# Swapping side chains on an antibody against Enzyme IIA-ntr

Our target is the putative nitrogen regulatory IIA protein (Enzyme IIA-ntr) from Lentisphaera: MNLINYIDRQRVIFLEANEINSALEEMVEASREKVNNSDNFLQALINREELMSTGFGFGIAYPHAKTPDIDEFFITIGISKAGIDWKSFDQKDAQLIFMIGGPDGQQDIYLKLLAGLSSFLKNSQLHDQLTNFCEDIDSFYQFIVKNLN

Our starting binder is an antibody Fv, each chain numbered sequentially: VH: EVQLVESGPALVKPTQTLTLTCSFSGFSLNKYFSNFSWIRQPPGKALEWLALIANIDGAEYITYSSSLKTRLTISKDTSKSQVVLTMTNMDPVDTATYYCARLILGISPIKELEDLWGRGTLVTVSS VL: QPVLTQPPSASGTPGQRVTISCSGSSSSIEFYIISWYQQVPGTAPKLLIYGPNIRPSGVPDRFSGSKSATSASLAISGLQSEDEADYYCAATDNSLGSSVVFGGGTKLTVL

Predicted complex (target, then binder):
């Protein structure tokens, strides 16, 4: 599984929102070329968050949902300079948000994406550089391309 | 009342296969999120986690202790409200109290910070 | 997967503060969730601290946790005789299919 195949520079954005649902709205808008019905996908993400927070901890969150309104899996990345309370176990605000969207029914690919992203997020270099990445989105993207290959 | 109850043989001979059942009651499974673990404790020794079976986003995940994974099988039967652990090739060193538990993990709802443990069942492995 | 090392024993007198350490001897625990369990003899373990410092309902506030990149600590202030028990740290992560590792346990004696 090569995660870089699901990431696109055009879907790496700075977030202005200060709470979860507004942040998800910004990220879904950045993903509109991948989603046939943005309102349905946004609602699926909100419904998923209400079941259990997707806060990874350590300044990171990974919201995710599947919907019939998506044809292919994708990742959209949001960067919040101020941080957003993602209800993480460590009570640390999320500054780096990896949103995963995908179609219904392809459970094996979905699980591999979530597992692969989870494994990547354990990299201590990402954690150590969150402040720098919040100031330089192109530097962040180059780091992602280098380390997901 | 919320309960986990372990059942199985109290005595197993070396080389035999152990089958343990965890019956759960007093709560409804969330079809999207659930988890069950087996943990053992040899007399006077430390806790050792054995296996996890979980549902996350409606998908089932199974994980085993890396040192024991070739000997372990975990399954869940939702219709019987049971989780089953099978451990092959038992040896006297496997003598322990075996616990079924619902642990608080990173995949658990944060707003429900209550772990659940059975009382444990002692399994002795002896000729 | 880390190996968690705890001192095999600890002791204190009533009213004192005791700390119990938990270290990832050969690896970082920075990106692990560290939890603490109390086991009173003859009973099943019970969650005492989740993450670095979250207490489940019913756990007294004299129990607290902390964590660094290499170690975690359980602190018990105002030590009481009923705190005599075995204490285990445990590590897990937020990955799907996460494994769990317990430390070797610490027997706390109240003198």
């Amino acid at each position: 599984m090569n995660l870089i195949n699901y990431i696109d520079r055009q879907r790496v954005i700075f977030l202005e929102a200060n709470e979860i649902n507004s942040a998800l709205e910004e990220m879904v808008e950045a993903s509109r070329e991948k989603v046939n019905n943005s309102d349905n996908f946004l609602q699926a993400l909100i419904n998923r968050e209400e079941l259990m927070s997707t806060g990874f901890g350590f300044g990171i969150a990974y919201p995710h949902a599947k919907t019939p309104d998506i044809d292919e899996f994708f990742i959209t990345i949001g960067i919040s300079k101020a941080g957003i309370d993602w209800k993480s176990f460590d009570q640390k605000d999320a500054q780096l948000i990896f949103m995963i969207g995908g179609p219904d029914g392809q459970q094996d690919i979905y699980l591999k994406l979530l597992a692969g992203l989870s494994s990547f997020l354990k990299n201590s270099q990402l954690h150590d550089q969150l402040t720098n990445f919040c100031e330089d989105i192109d530097s962040f993207y180059q780091f992602i391309v280098k380390n997901l290959n | 009342e919320v309960q986990l109850v372990e059942s199985g043989p109290a005595l197993v001979k070396p080389t035999q296969t152990l089958t343990l059942t965890c019956s759960f009651s007093g709560f409804s499974l969330n079809k999207y999120f659930s988890n069950f673990s087996w943990i053992r404790q040899p007399p006077g020794k430390a806790l050792e986690w054995l296996a996890l079976i979980a549902n996350i986003d409606g998908a089932e995940y199974i994980t085993y202790s890396s040192s024991l994974k070739t000997r372990l099988t975990i399954s869940k039967d939702t219709s019987k409200s049971q989780v089953v652990l099978t451990m092959t090739n038992m040896d006297p060193v496997d003598t322990a109290t075996y616990y079924c538990a619902r642990l608080i993990l990173g995949i658990s709802p944060i707003k429900e910070l209550e772990d659940l443990w059975g009382r444990g069942t002692l399994v002795t492995v002896s000729s | 997967q880390p190996v968690l090392t705890q001192p095999p024993s600890a002791s204190g007198t009533p009213g004192q503060r005791v700390t119990i350490s938990c270290s990832g001897s050969s690896s970082s625990i920075e990106f692990y969730i560290i939890s603490w369990y109390q086991q009173v003899p003859g009973t099943a373990p019970k969650l005492l601290i989740y993450g670095p410092n979250i207490r489940p309902s019913g756990v007294p506030d004299r129990f607290s946790g902390s964590k660094s990149a290499t170690s975690a600590s359980l602190a018990i202030s105002g030590l009481q005789s009923e705190d005599e028990a075995d204490y285990y740290c445990a590590a897990t992560d937020n990955s799907l299919g996460s494994s769990v590792v317990f430390g070797g346990g610490t027997k706390l004696t109240v003198l």

Every structure and outcome here is computed, and none has been confirmed by experiment.

## H:Ile110 to Leu

As for H:Ile110 to Leu, predicted binding ends up about as good as before. H: and L: mark the binder's heavy and light chains, and unprefixed residues are the target's. The isoleucine grazes Lys87 and the leucine grazes Ser53, so little seems at stake. The starting design remains our reference, the best so far, on which each variant is built.

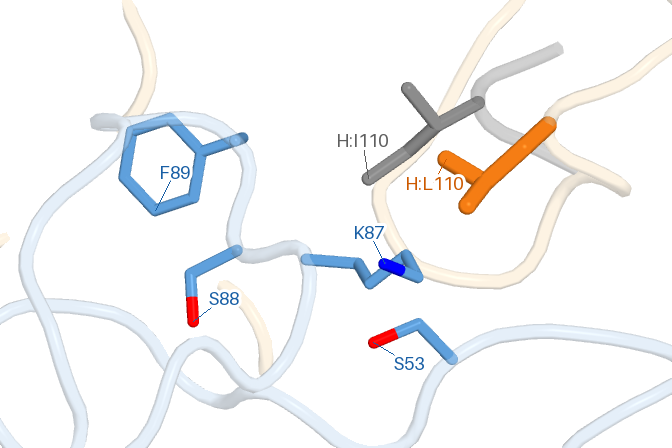
H:Ile110 to Leu, with the old side chain gray, the new one orange, and target residues Ser53, Lys87, Ser88 and Phe89 blue. Here and below, any dashes link polar atoms that lie close in one sampled model; the text counts only contacts that most of the models share.

## H:Phe33 to Met, H:Pro109 to Tyr, L:Phe31 to Leu, L:Asn94 to Asp

Against this target, these swaps are predicted to be very unfavorable. In the reference, H:Phe33 rests on Arg48, Leu51 and Met52, while L:Phe31 lies against Phe58, Lys122, Ser124 and His127. L:Asn94 hydrogen bonds to the Phe56 backbone, and H:Pro109 merely brushes Leu51 and Met52. The variant cannot be placed reliably. Losing two well-packed rings is a plausible cause, though we can't separate the swaps.

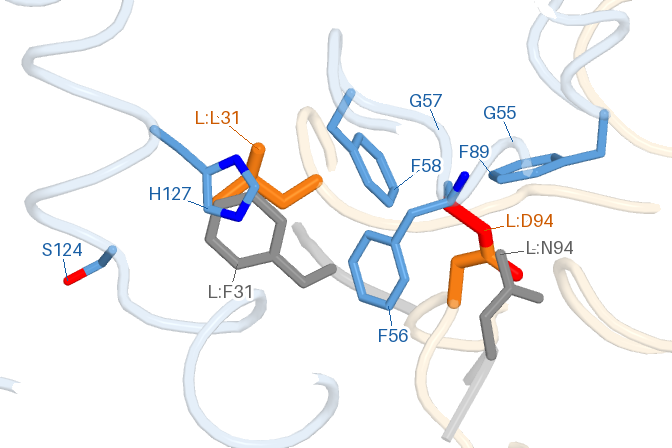
L:Phe31 to Leu and L:Asn94 to Asp, near Phe56, Phe58, Ser124 and His127.

## H:Phe33 to His, L:Asp93 to Ile

In this variant, the binder's modelled hold is far weaker, and its position is uncertain. Histidine offers Leu51 and Met52 a more polar ring, and isoleucine cannot keep the salt bridge from L:Asp93 to Lys122. Either change could be responsible.

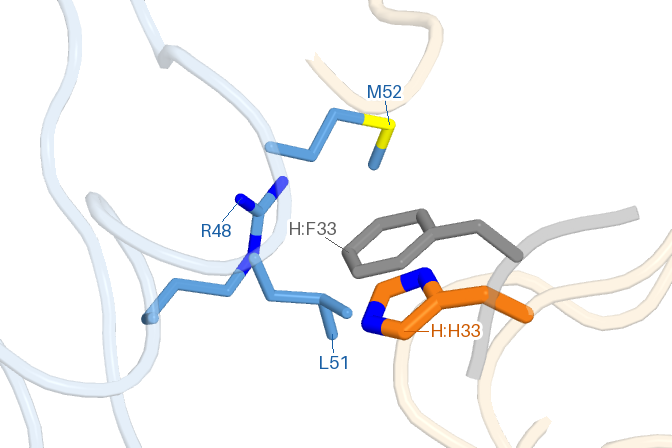
H:Phe33 to His, beside Arg48, Leu51 and Met52.

## H:Phe33 to Ile, H:Asp57 to Leu, L:Phe31 to Glu, L:Ile33 to Trp

With this set, predicted binding ends up far worse. Both phenylalanines go, along with H:Asp57's salt bridge to Arg48 and hydrogen bond to His64. Tryptophan also adds bulk where L:Ile33 meets Phe89. Without a dependable structure, all remain suspects.

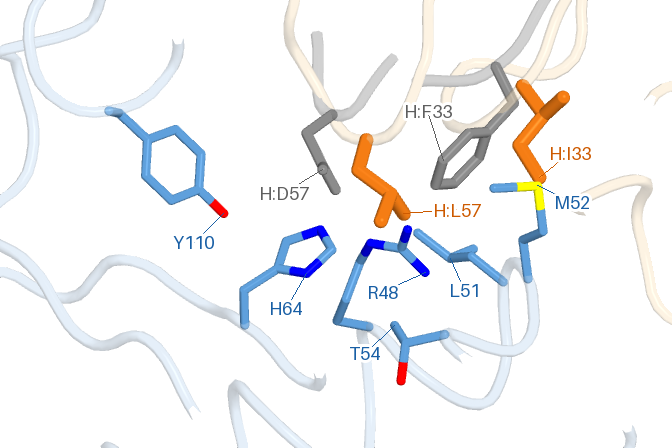
H:Asp57 to Leu and H:Phe33 to Ile, overlaid on the reference pose near Arg48, Leu51, Met52 and His64.

## H:Asp57 to Tyr, L:Phe31 to Leu

This pair is computed to be strongly unfavorable, leaving no trustworthy pose. Tyrosine has no negative charge to offer Arg48, and leucine may cover less of the patch around Phe58 than the ring does.

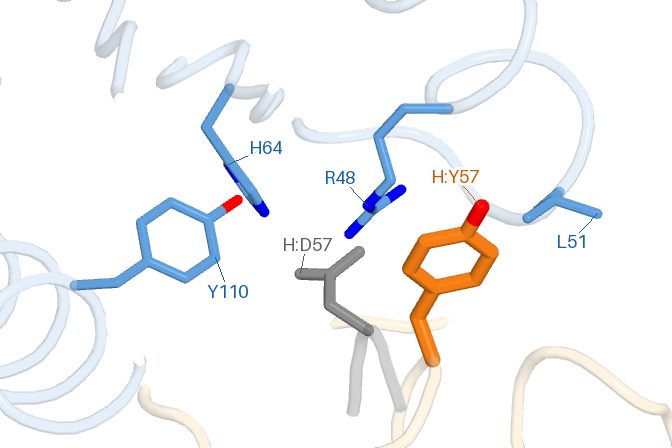
H:Asp57 to Tyr, overlaid on the reference pose near Arg48 and His64.

## L:Pro52 to Arg

In the L:Pro52 to Arg variant, the expected hold is essentially unchanged. Proline skims Phe89 and Asp90, and arginine skims Asp90, Gln91 and Lys92 without forming a salt bridge. This looks like a tolerant rim position, and we keep the reference.

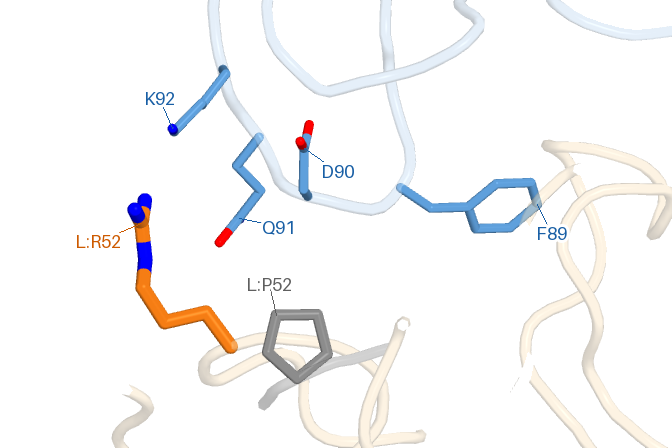
L:Pro52 to Arg, beside Phe89, Asp90, Gln91 and Lys92.

## L:Tyr50 to Asp

As for L:Tyr50 to Asp, the binder is predicted to bind worse. This framework tyrosine leans against Phe89. We can't confidently place the variant, but a short, charged side chain is probably a poor partner for that hydrophobic ring.

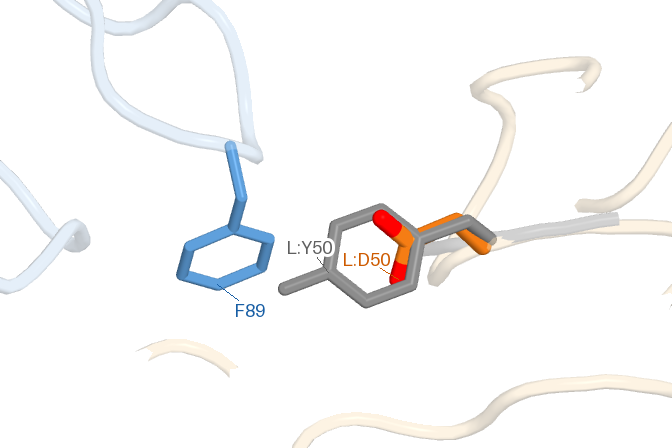
L:Tyr50 to Asp, overlaid on the reference pose beside Phe89.

## H:Phe33 to Leu, H:Asp57 to Ala, H:Tyr61 to Arg, L:Pro52 to Asp

The prediction for this combination is highly unfavorable, with no settled pose. It removes a ring and an acid from around Arg48, and puts a charge where H:Tyr61 meets Leu111. At the rim, the new L:Asp52 might repel Asp90. We can't apportion the loss.

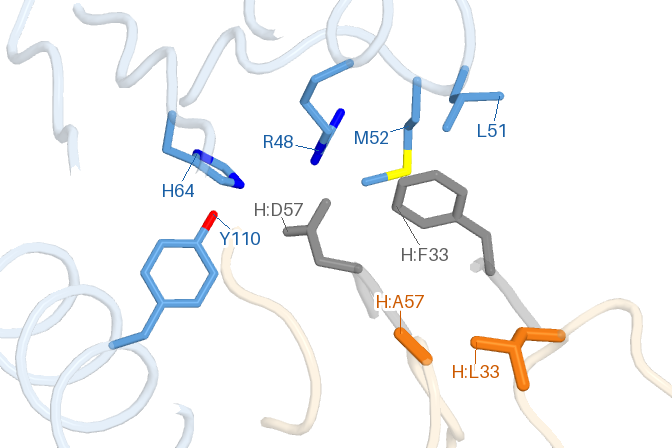
H:Phe33 to Leu and H:Asp57 to Ala, overlaid on the reference pose near Arg48, Leu51, Met52 and His64.

## H:Ser108 to Glu

In the H:Ser108 to Glu variant, the modelled hold stays about the same. Both side chains only brush Met52, so the added charge apparently finds no partner. The reference stands.

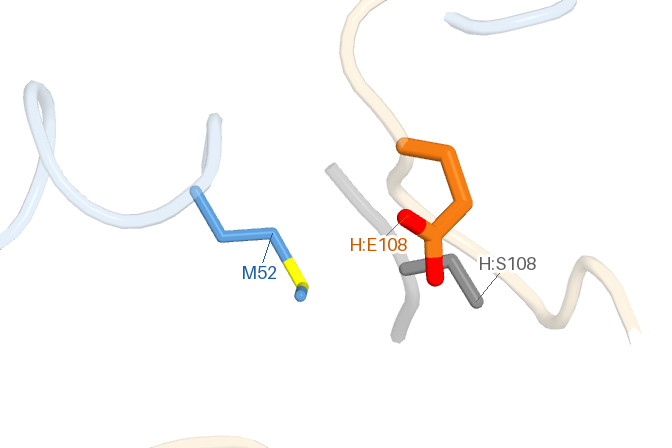
H:Ser108 to Glu, next to Met52.

## H:Asp57 to Ala

As for H:Asp57 to Ala, predicted binding ends up far worse, and the pose becomes unreliable. Here we have the position in isolation. Alanine is too small to crowd anything, so the likely cause is the missing carboxylate, which pairs with Arg48 and hydrogen bonds to His64.

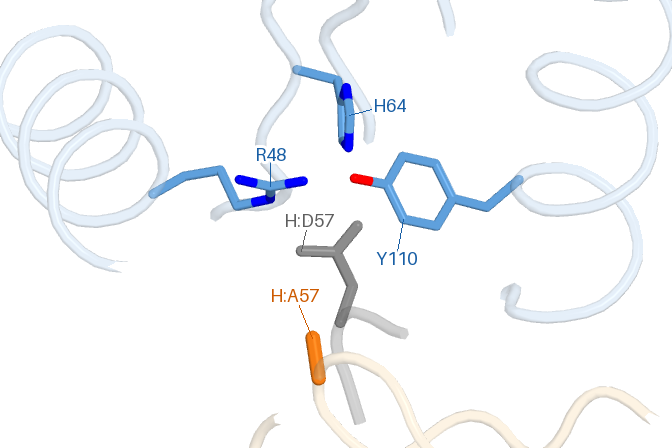
H:Asp57 to Ala, overlaid on the reference pose near Arg48, His64 and Tyr110.

## H:Asp57 to Leu, H:Ala59 to Val

These swaps are modelled as very unfavorable, again without a credible pose. Leucine resembles aspartate in shape but lacks its polar chemistry, which could suffice to explain the drop. Valine may also crowd the spot where H:Ala59 meets Gln107 and Leu111.

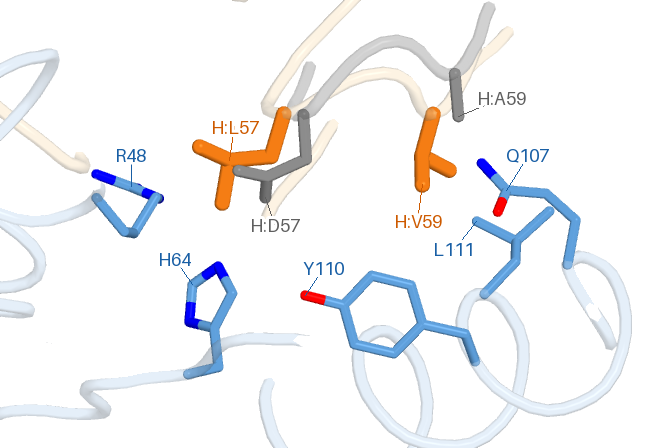
H:Asp57 to Leu and H:Ala59 to Val, near Arg48, His64, Gln107 and Leu111.

## H:Asp57 to Phe, H:Ile110 to Pro, L:Tyr32 to Arg, L:Asn94 to Tyr

In this variant, the computed hold is far weaker, and we can't tell where the binder sits. H:Ile110 hardly reaches the target and L:Tyr32 makes no steady contact, whereas L:Asn94 lies against Phe56. Any of those swaps might hurt, but losing H:Asp57 could account for the result alone.

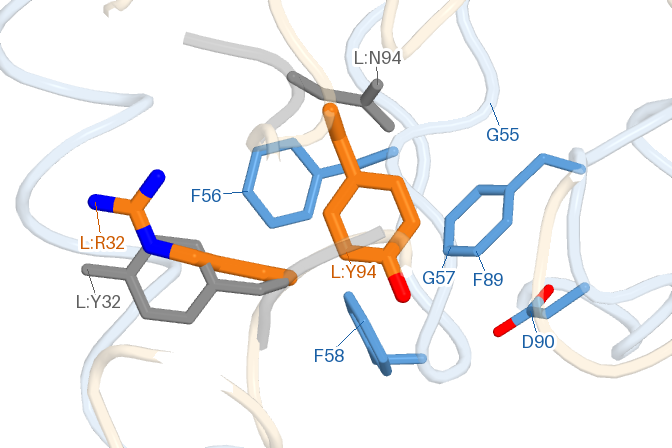
L:Asn94 to Tyr and L:Tyr32 to Arg, overlaid on the reference pose near Phe56, Phe58 and Phe89.

## L:Asn94 to Pro

As for L:Asn94 to Pro, the binder is predicted to bind better. Proline gives up the hydrogen bond to the Phe56 backbone but still nestles against that residue. Its nonpolar ring may suit the aromatic neighbor, or it may stiffen the loop in a useful shape. This variant becomes the reference.

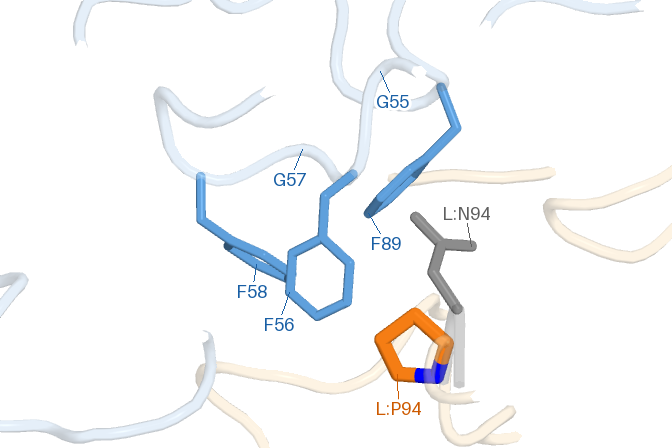
L:Asn94 to Pro, near Phe56, Phe58 and Phe89.

## L:Glu30 to Arg

For this target, L:Glu30 to Arg is predicted to be unfavorable. The glutamate only grazes Phe58 in the reference, while arginine forms a salt bridge with Asp128, and H:Ile110 gains packing against Lys87. These contacts don't explain the loss. We keep the reference.

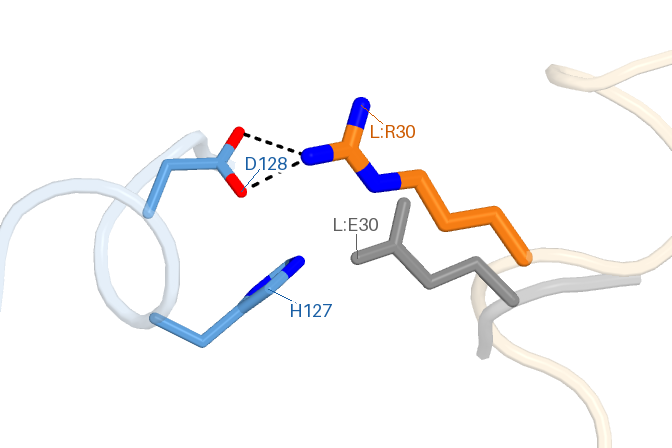
L:Glu30 to Arg, beside His127 and Asp128.

## H:Ile107 to Asn, H:Ser108 to Thr, H:Glu112 to Phe, L:Glu30 to Arg

In this variant, the modelled hold is stronger. Where H:Ile107 rests on Met52, asparagine hydrogen bonds to the backbone of Ser53, Gly55 and Phe89, and fits against Ser53 and Ser88. An amide both donates and accepts hydrogen bonds, which suits exposed loop backbone.

H:Thr108 still just brushes Met52, and H:112 has no steady contact before or after. L:Arg30 again pairs with Asp128, and H:Asp57 loses its packing against His64. Since the arginine is unfavorable alone, the asparagine is a plausible contributor, but no variant isolates it. All four swaps enter the reference.

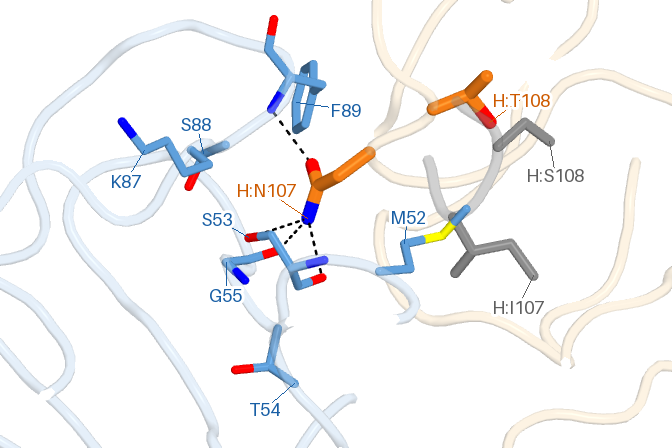
H:Ile107 to Asn and H:Ser108 to Thr near Met52, Ser53, Gly55 and Phe89, with the old binder overlaid on the new pose.

## H:Ile56 to Phe, L:Tyr32 to Phe

With this pair, predicted binding ends up better. H:Ile56 skims Arg48, and its replacement skims Met52 too. L:Tyr32, which by now lies against Lys122, gives way to a ring that only grazes Phe58. Such light contacts leave the gain unexplained, and neither swap can claim it alone. Both join the reference.

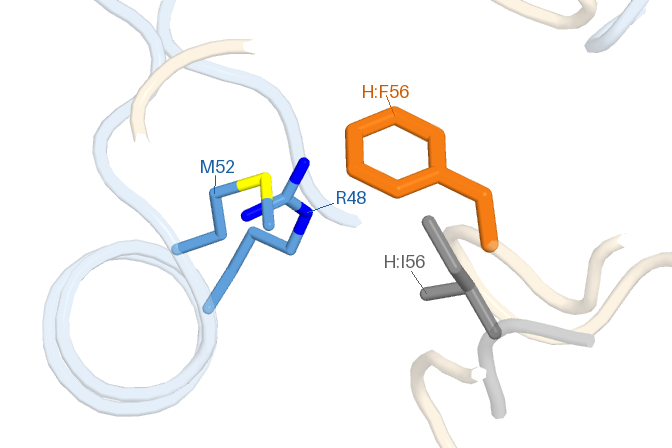
H:Ile56 to Phe near Arg48 and Met52, with the old binder overlaid on the new pose.

## H:Tyr32 to Arg, H:Ile110 to Leu, L:Phe31 to Tyr, L:Ile33 to Val

Together, these swaps are computed to be strongly unfavorable. H:Arg32 keeps the tyrosine's contact with Leu51 but brings positive charge close to Arg48. L:Tyr31 stays on Phe58 and hydrogen bonds to Asp128, yet loses the packing against Lys122, Asn123, Ser124 and His127. L:Val33 still meets Phe89, and H:110 remains peripheral.

Elsewhere, H:Phe56 gains contact with Tyr62, while H:Asn107 lets go of Ser53 and Ser88. Repulsion and lost contacts may both contribute, and the reference stays.

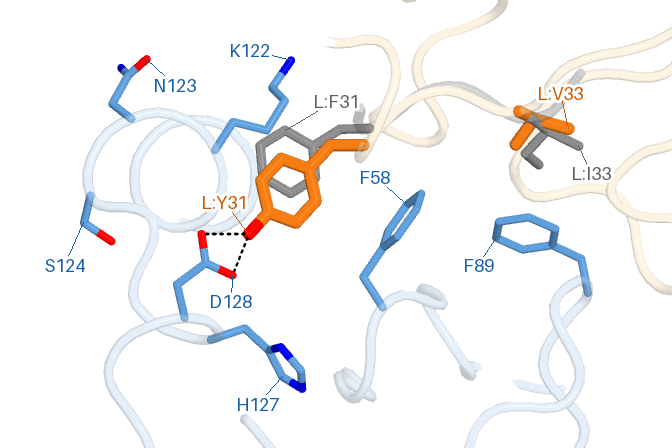
L:Phe31 to Tyr and L:Ile33 to Val, near Phe58, Phe89, Lys122, His127 and Asp128.

## The resulting design and what the target wants

The best design carries L:Asn94 to Pro, H:Ile107 to Asn, H:Ser108 to Thr, H:Glu112 to Phe, L:Glu30 to Arg, H:Ile56 to Phe and L:Tyr32 to Phe. It is predicted to bind far better than the start, with a confidently modelled interface.

Here is its sequence: VH: EVQLVESGPALVKPTQTLTLTCSFSGFSLNKYFSNFSWIRQPPGKALEWLALIANFDGAEYITYSSSLKTRLTISKDTSKSQVVLTMTNMDPVDTATYYCARLILGNTPIKFLEDLWGRGTLVTVSS VL: QPVLTQPPSASGTPGQRVTISCSGSSSSIRFFIISWYQQVPGTAPKLLIYGPNIRPSGVPDRFSGSKSATSASLAISGLQSEDEADYYCAATDPSLGSSVVFGGGTKLTVL

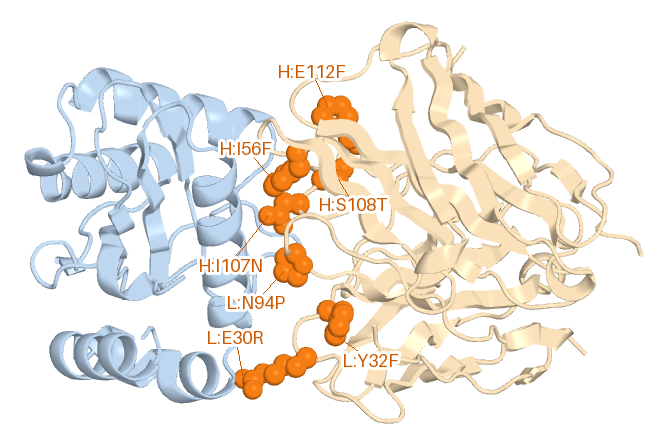
The whole final complex, with the target pale blue, the binder pale orange, and side chains that differ from the start as orange spheres.

So what do the predictions favor? Most clearly, they favor aspartate at H:57, facing Arg48 and His64, since every variant without it fares far worse. Single swaps also support proline at L:94, against Phe56, and tyrosine over aspartate at L:50, near Phe89.

On the less direct evidence of combined swaps, they favor phenylalanine at H:33 over Leu51 and Met52, phenylalanine at L:31 between Phe58 and His127, asparagine at H:107 for the target's loop backbone, and aspartate at L:93 for Lys122. Nonpolar packing fills out the modelled interface, with H:Tyr32 on Leu51, H:Ala59 on Leu111, L:Ile33 on Phe89 and L:Leu96 on Leu114.

The predictions argue against stripping out well-packed rings and, more tentatively, against positive charge beside Arg48. Charges added at the rim bring no clear gain, and even a new salt bridge, like the one to Asp128, can accompany weaker predicted binding.